# Designing a nanobody against a Sextaecvirus tail assembly protein

The target is a tail assembly protein from an unclassified Sextaecvirus, possibly a single domain of it: MARKKQITIKLEDAQGEVKEYKAGKIMARTTRDAMKMYSQFEQVDEKGNPVLSEVEQIDLMIELVADSIFRREDEVTYDSILDGVESDKLTDVLQECIMNAMGISEEDVKEVEEGK

The starting nanobody, numbered sequentially along its chain, is: QVQLVESGGGLVQPGGSLRLSCAASGSNVGGNSHGWYRQAPGKQRELVAHILSAVWTIYADSVKGRFTISRDNAKNTVYLQMNSLKPEDTAVYYCNEQKRDILLTLLGGVSPDASWGQGTQVTVSS

Backbone model:
């Protein structure tokens, strides 16, 4: 793999038209924002239950995508993502944006050598 | 101490389906992350699917659209639904559990402290 995937999001507007937006270059601010989000996702209480509710987890992912990854795209917002992505596709769309922005490919997650 | 027991493997024809289960004890599956890995004879163990949280799942390219990882917190069990099976899916499938570590998992790493099941054989053959 010689180049990372282009970071795009497709959003349906109020007229039913699908528009595609492209994120700009990913700068250190977005890397820092992502690391902060990872830290929040990883929090568990003393009984081992997640501190964040599912809604809180989704909101953090949307905020990272809208406010950091696509911060230069005025039309990519928290609301436009929620209104423009079908319910059963939301988490797939969000995680694809985040993984592409952080330069992480599916090939990077394939190999496991633990215990062999 | 965490214990993981896989089940649901077997012999199936190409195009068939299987559902693997990974029953956990000694841990809360909702607060951890889980993966399904597979190892064919003579090959390295490879990631199939990983569930980082209730809202974040990862799949190997070779299984996207065919396999679905899920979990049932009430039964403390992780599942792998495998549809449209192919001969190249033949392997021993292992479940693991590790503390949630988003960056490690996105970089393809496995915690040295991960717990592993003993594996269940899946064979896809005509």

All structures and binding effects described here are computed predictions, and none has been measured.

## 1. What happens when the binder takes the swap Ile58Phe?

Ile58, in the binder's CDR2, only grazes the target's Val109. The mutant ranks worse than the starting design, which remains the incumbent. Its position on the target is uncertain, so the contacts cannot explain the loss.

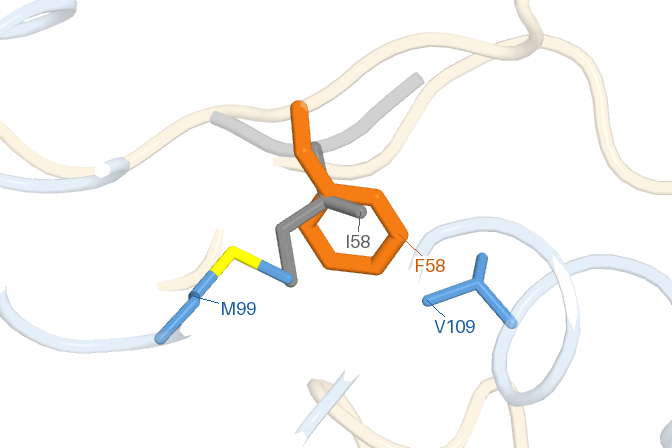
Ile58Phe near the target's Met99 and Val109, with the old side chain in gray, the new one in orange and target residues in blue. Here and below, any dashes link polar atoms that lie close in one sampled model; the text goes by what most predictions agree on, which may be fewer bonds.

## 2. How does Val110Gly fare?

The binder's Val110 sits in CDR3 and has no lasting contact with the target. The mutant comes out behind in the prediction. Gly110 brushes the target's Lys116, while binder Trp56 loses its contact with target Phe41 and its hydrogen bond to Gln95. Binder Asn28 also switches its hydrogen bond from target Asn49 to the Lys47 backbone. Glycine may loosen the loop enough to disturb distant contacts.

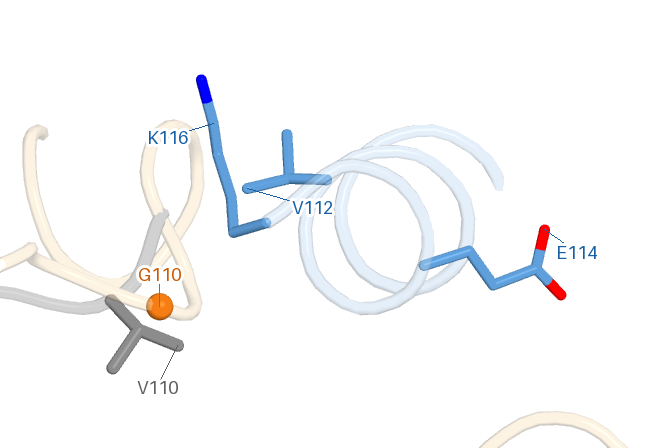
Val110Gly beside the target's Val112, Glu114 and Lys116.

## 3. What comes of Ala54Arg + Asp101Tyr?

Ala54 in CDR2 rests against the target's Glu54, and Asp101 in CDR3 lies near the like charge of target Glu42. The pair is predicted to be very damaging. No reliable binding arrangement emerges, even though both swaps look sensible by charge. Their added bulk may be the trouble, but neither can be blamed individually.

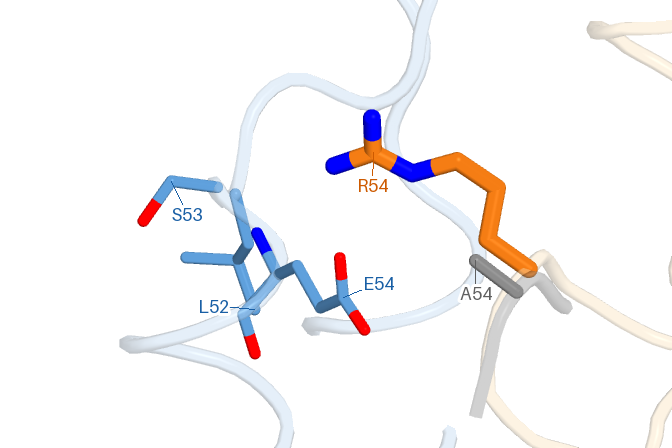
Ala54Arg with the target's Leu52, Ser53 and Glu54.

## 4. Where does Trp56His + Arg100Tyr rank?

Trp56 in CDR2 lies against the target's Met37, Phe41, Met61 and Gln95, hydrogen-bonding to the last. Arg100 in CDR3 touches target Glu42 and hydrogen-bonds to the Phe41 backbone. This mutant ranks far worse and cannot be placed with confidence. The smaller, more polar histidine plausibly covers that greasy patch poorly, though the tyrosine could also contribute.

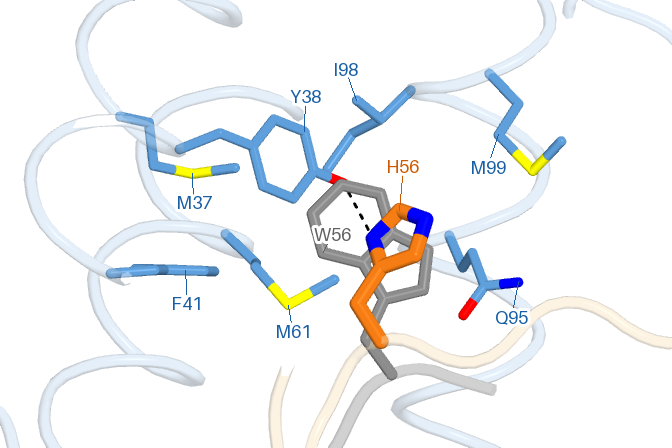
Trp56His among the target's Met37, Tyr38, Phe41, Met61 and Gln95.

## 5. What does Ile58Asp do?

The binder's Ile58 again starts with only a faint touch on target Val109. The mutant is inferior by the score, and its placement is unreliable. Since both an aromatic ring and a small acid fall behind here, isoleucine may suit the local structure in a way its slight target contact does not reveal.

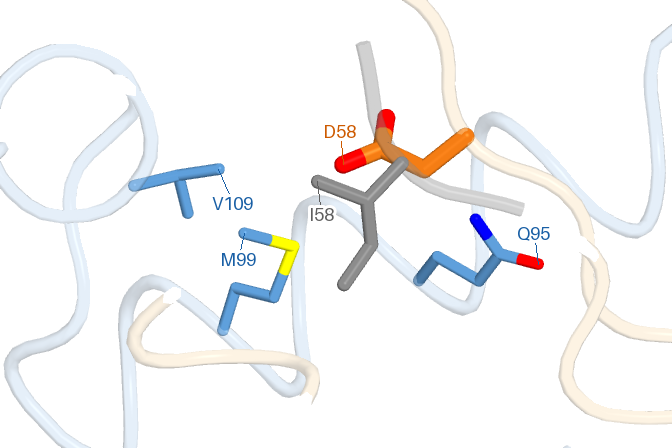
Ile58Asp near the target's Gln95, Met99 and Val109.

## 6. How does Ala54Leu + Arg100Ser compare?

Binder Ala54 touches the target's Glu54, while binder Arg100 meets Glu42 and bonds to the Phe41 backbone. The mutant comes out ahead in the prediction and becomes the incumbent.

Leu54 spreads across the target's Pro50, Ser53, Glu54 and Gln57, and its backbone hydrogen-bonds to Gln57. Ser100 keeps the Glu42 contact but lacks arginine's hydrogen bond. Binder Ser53 and Ile58 gain contacts with target Phe41 and Val109 respectively, while Trp56 loses its Phe41 contact and Gln95 bond. Leucine probably fills space that alanine leaves empty, although the swaps are not tested apart.

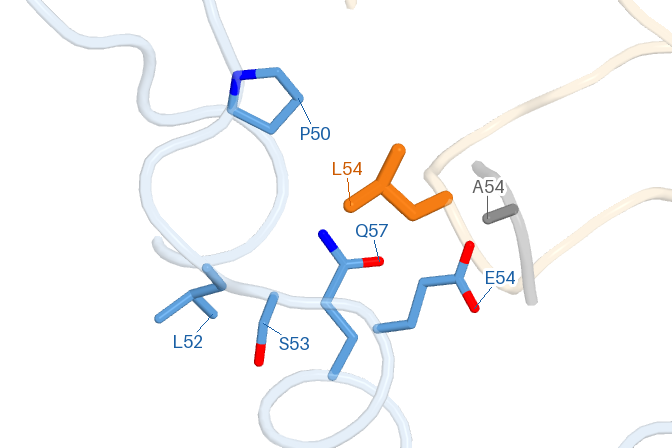
Ala54Leu against the target's Pro50, Ser53, Glu54 and Gln57.

## 7. What follows from Ser53Gln + Leu54Tyr?

In CDR2, Ser53 touches the target's Phe41 and hydrogen-bonds to Gln57, while Leu54 covers target Pro50, Ser53, Glu54 and Gln57. The mutant falls far behind the incumbent in the prediction, with no dependable model of the complex. Enlarging both neighbours may overcrowd this part of the interface.

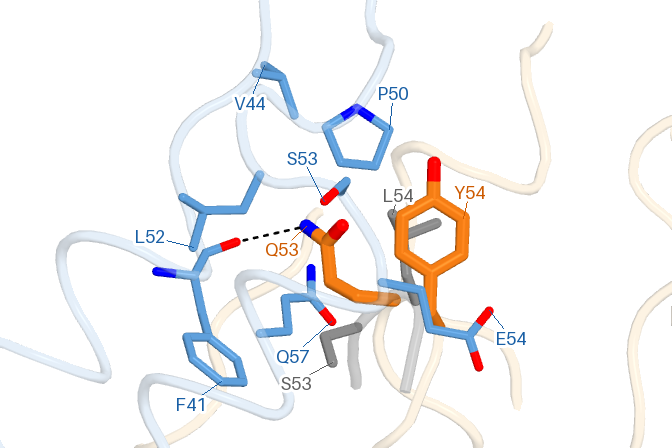
Ser53Gln + Leu54Tyr near the target's Phe41, Pro50, Glu54 and Gln57.

## 8. What is the effect of Ser100Asn?

The binder's Ser100 leans on the target's Glu42. The swap is predicted to be tolerated, ranking about level, and the incumbent stays. Asn100 makes the same contact, while binder Ile58 slips away from target Val109. Either small polar side chain seems adequate here.

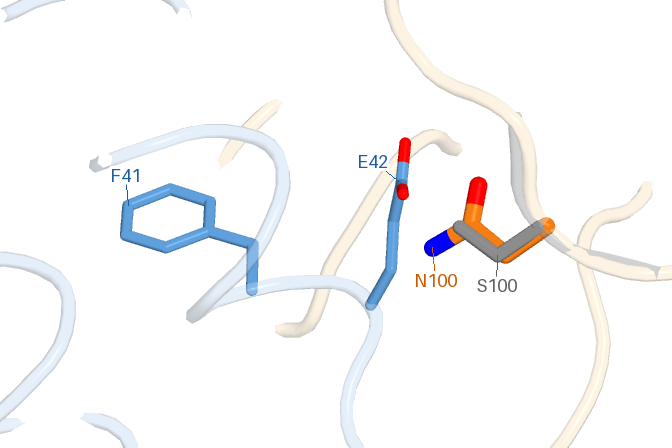
Ser100Asn beside the target's Phe41 and Glu42.

## 9. How does Thr57His turn out?

In the incumbent, Thr57 of CDR2 just skims the target's Gln95. The mutant ranks about the same and is not carried forward. His57 hydrogen-bonds to Gln95 through its backbone, while binder Tyr37 and Ile58 lose contact with target Val112 and Val109 respectively. A backbone bond needs no particular side chain, which may explain the indifference.

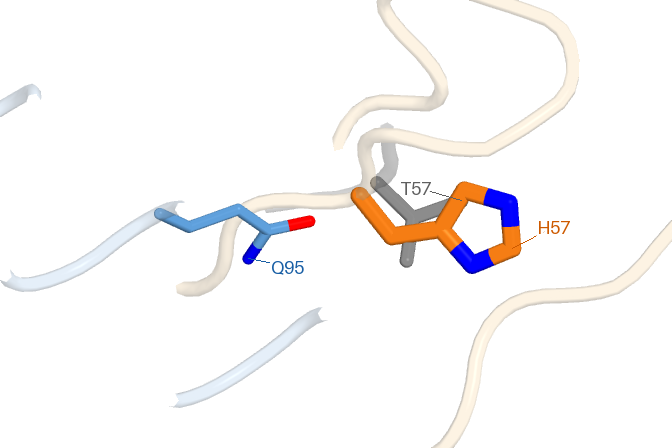
Thr57His next to the target's Gln95.

## 10. What does the prediction make of Ser53Thr + Leu54Val?

Binder Ser53 meets the target's Phe41 and bonds to Gln57, and Leu54 reaches from target Pro50 to Gln57. The mutant ranks worse. Thr53 preserves serine's contacts, but Val54 gives up target Pro50 and Ser53 along with the backbone bond to Gln57. Binder Ile58 also leaves target Val109. Valine's shorter reach is a likely cause, though threonine's part is unknown.

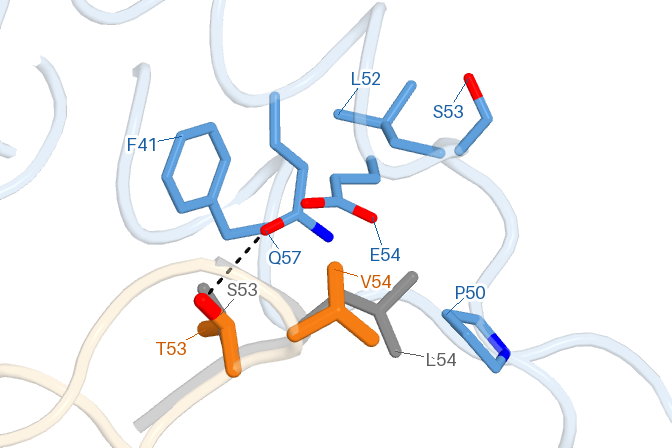
Ser53Thr + Leu54Val with the target's Phe41, Pro50, Ser53, Glu54 and Gln57.

## 11. What about Leu54His?

The binder's Leu54 lies on target Pro50, Ser53, Glu54 and Gln57, with a backbone bond to Gln57. By the score, the mutant is far inferior. Yet His54 keeps all these contacts and adds a hydrogen bond to the target's Leu52 backbone, and the only contact lost is between binder Tyr37 and target Val112. The contacts do not account for so large a drop. A flat, polar ring may simply fit less well than leucine's flexible hydrocarbon.

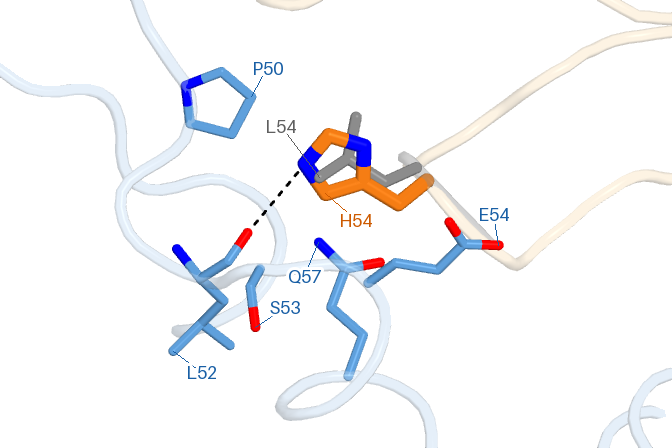
Leu54His among the target's Pro50, Leu52, Ser53, Glu54 and Gln57.

## 12. How does Gly31Asn + Leu54Phe do?

Gly31 in CDR1 lightly touches the target's Val44 and Gly48, and Leu54 occupies its site between target Pro50 and Gln57. The pair is predicted to be strongly damaging. Asn31 settles against Gly48 and Phe54 retains leucine's contacts, so no missing interaction explains it. Every mutant with a ring at 54 has fared badly, which suggests a shape mismatch, but losing glycine could also strain CDR1.

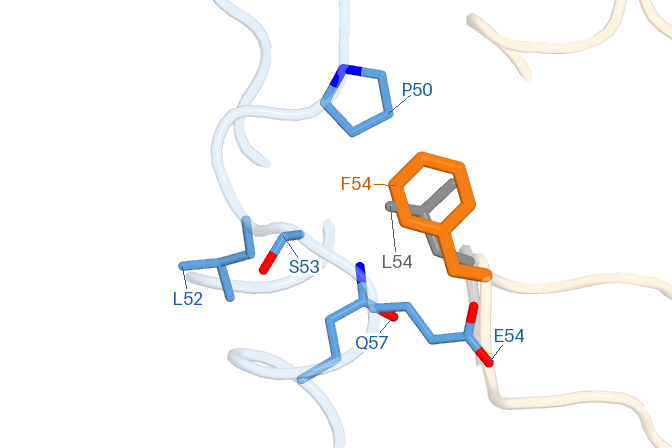
Leu54Phe against the target's Pro50, Ser53, Glu54 and Gln57.

## 13. What changes with Ile102Val?

Ile102 in CDR3 nestles against the target's Tyr38, Phe41 and Glu42, and its backbone hydrogen-bonds to Glu42. The mutant comes out behind in the prediction. Val102 keeps everything except the contact with Phe41, so isoleucine's extra carbon is probably what reaches that ring.

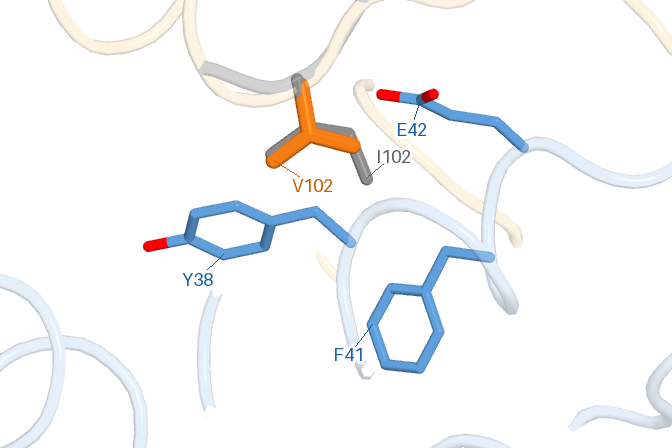
Ile102Val beside the target's Tyr38, Phe41 and Glu42.

## 14. Where does Val55Tyr + Gly108Ile land?

Val55 in CDR2 sits against the target's Glu54, Gln57 and Ile58. Gly108 in CDR3 brushes target Asp108, Val109, Glu111, Val112 and Glu113. The mutant ranks far worse, and the prediction finds no convincing way to seat it. Either larger side chain might clash, and their effects cannot be separated.

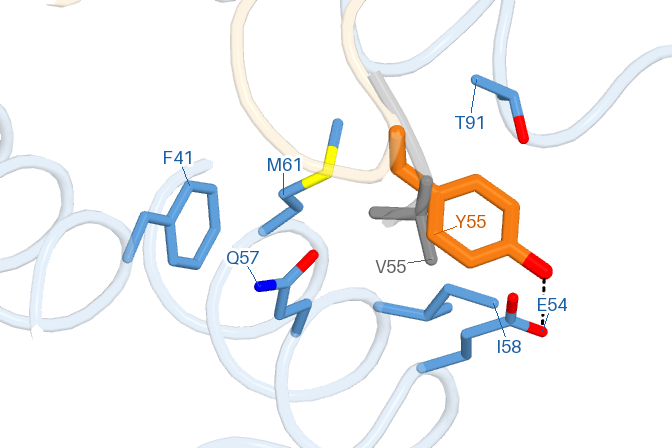
Val55Tyr near the target's Phe41, Glu54, Gln57, Ile58 and Met61.

## 15. What results from Gly30Ser + Leu106Glu?

Gly30 in CDR1 grazes the target's Pro50, and Leu106 in CDR3 rests on target Met99 and Ile104. The combination is predicted to be advantageous and takes over as the incumbent.

Ser30 hydrogen-bonds to target Asn49. The binder's new Glu106 keeps leucine's contacts, and it also touches and hydrogen-bonds to target Tyr38. Binder Val55 gains target Phe41 and Met61, and Trp56 regains Phe41, while Leu107 loses target Ile104. Glutamate's carbon stem seems to stand in for leucine while its tip finds a polar partner, but either swap could supply the gain.

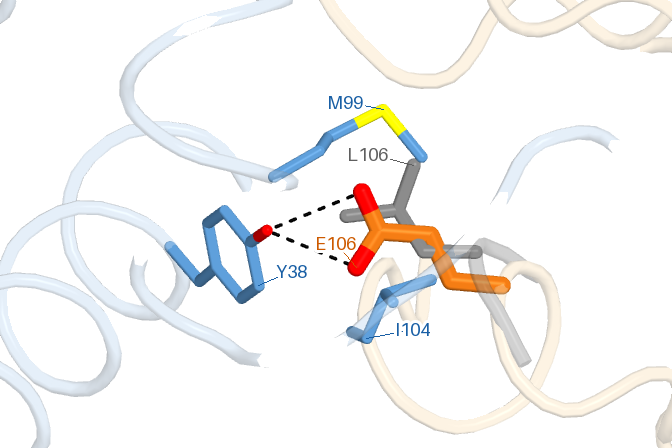
Leu106Glu with the target's Tyr38, Met99 and Ile104.

## 16. How does Val29Phe rank?

Val29 in CDR1 makes no consistent contact with the target. The mutant is superior by the score and becomes the incumbent. Phe29 has no steady target contact either, but binder Asn28 and Ser30 shift their hydrogen bonds from target Asn49 to the backbones of Lys47 and Gly48 respectively. The ring may help indirectly by shaping CDR1, although the contacts alone do not establish why.

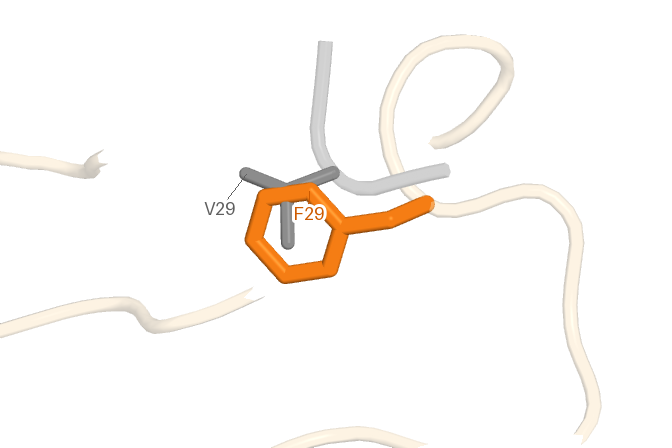
Val29Phe, with no target residue close enough to be drawn.

## 17. What happens with Asn28Met + Ser53Leu?

Binder Asn28 hydrogen-bonds to the target's Lys47 backbone, and binder Ser53 touches Phe41 and bonds to Gln57. The mutant comes out far behind in the prediction. Met28 has no stable partner, and Leu53 keeps only the Phe41 contact. Binder Ser30 and Leu54 lose their bonds to target Gly48 and Gln57, and Val55 leaves Phe41. Binder Phe29 now touches target Lys47 and Gly48, but that apparently cannot offset the lost hydrogen bonds.

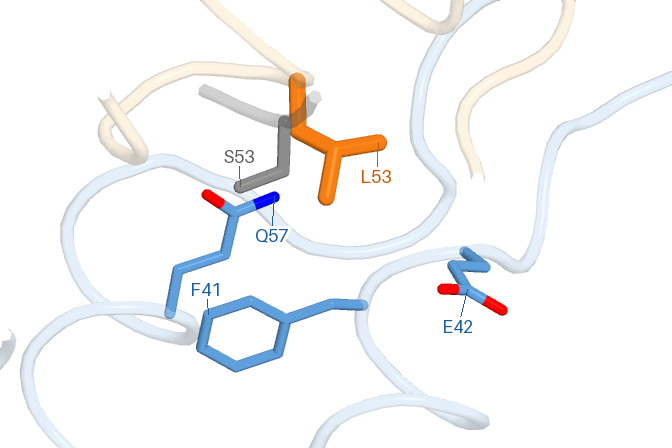
Ser53Leu near the target's Phe41, Glu42 and Gln57.

## 18. How does Ser53Ile + Leu103Pro fare?

Binder Ser53 holds the target's Phe41 and Gln57, and Leu103 in CDR3 lies against target Tyr38. The pair is predicted to be severely damaging, leaving no trustworthy placement. Isoleucine has no hydroxyl to offer Gln57, and proline could distort CDR3, so either may be responsible.

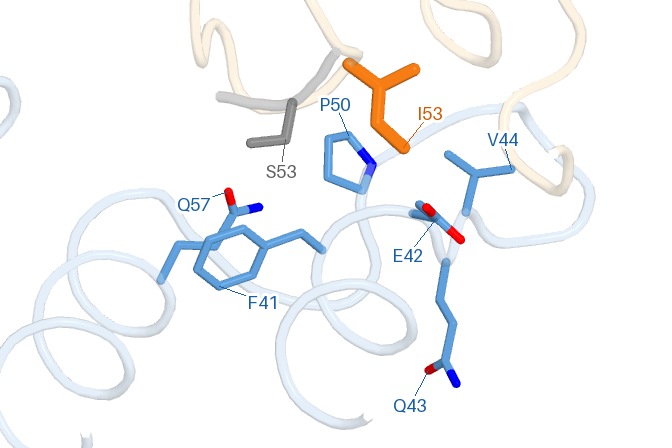
Ser53Ile laid onto the earlier design's pose, near the target's Phe41, Val44, Pro50 and Gln57.

## What does this target want from a binder?

The best design overall is the mutant from trial 16, which carries Val29Phe + Gly30Ser + Ala54Leu + Arg100Ser + Leu106Glu. It ranks far better than the start, and its predicted interface is confident.

Its sequence is: QVQLVESGGGLVQPGGSLRLSCAASGSNFSGNSHGWYRQAPGKQRELVAHILSLVWTIYADSVKGRFTISRDNAKNTVYLQMNSLKPEDTAVYYCNEQKSDILLTELGGVSPDASWGQGTQVTVSS

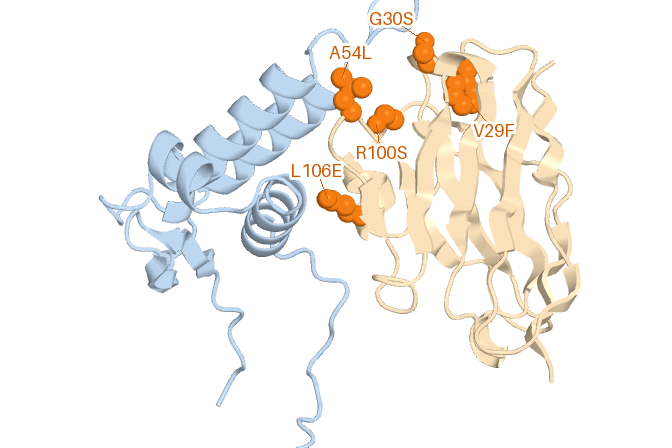
The whole final complex, with the target in pale blue, the binder in pale orange and side chains that differ from the start as orange spheres.

The predictions favor a closely fitted CDR2 against the target's helices. That means a small hydrogen-bonding serine at binder position 53 for target Gln57, leucine at 54 reaching target Pro50, and a compact valine at 55. Tryptophan at 56 covers the largely hydrophobic patch around target Met37, Tyr38, Phe41, Met61, Ile98 and Met99. Isoleucine is preferred at binder position 58, while 57 accepts threonine or histidine.

In CDR3, they favor isoleucine at 102 to reach target Phe41, serine or asparagine at 100, and glutamate at 106 to bond with target Tyr38. In CDR1, polar Asn28 and Ser30 bond to the backbone of the target loop at Lys47 and Gly48, apparently helped by Phe29. Framework Lys64 forms a salt bridge with the target's Glu106, though it is never varied.

The predictions argue against histidine at 54, valine at 102, glycine at 110, and phenylalanine or aspartate at 58. On weaker evidence from paired swaps, they also discourage other rings, arginine or valine at 54, larger residues at 53 and 55, and giving up Trp56.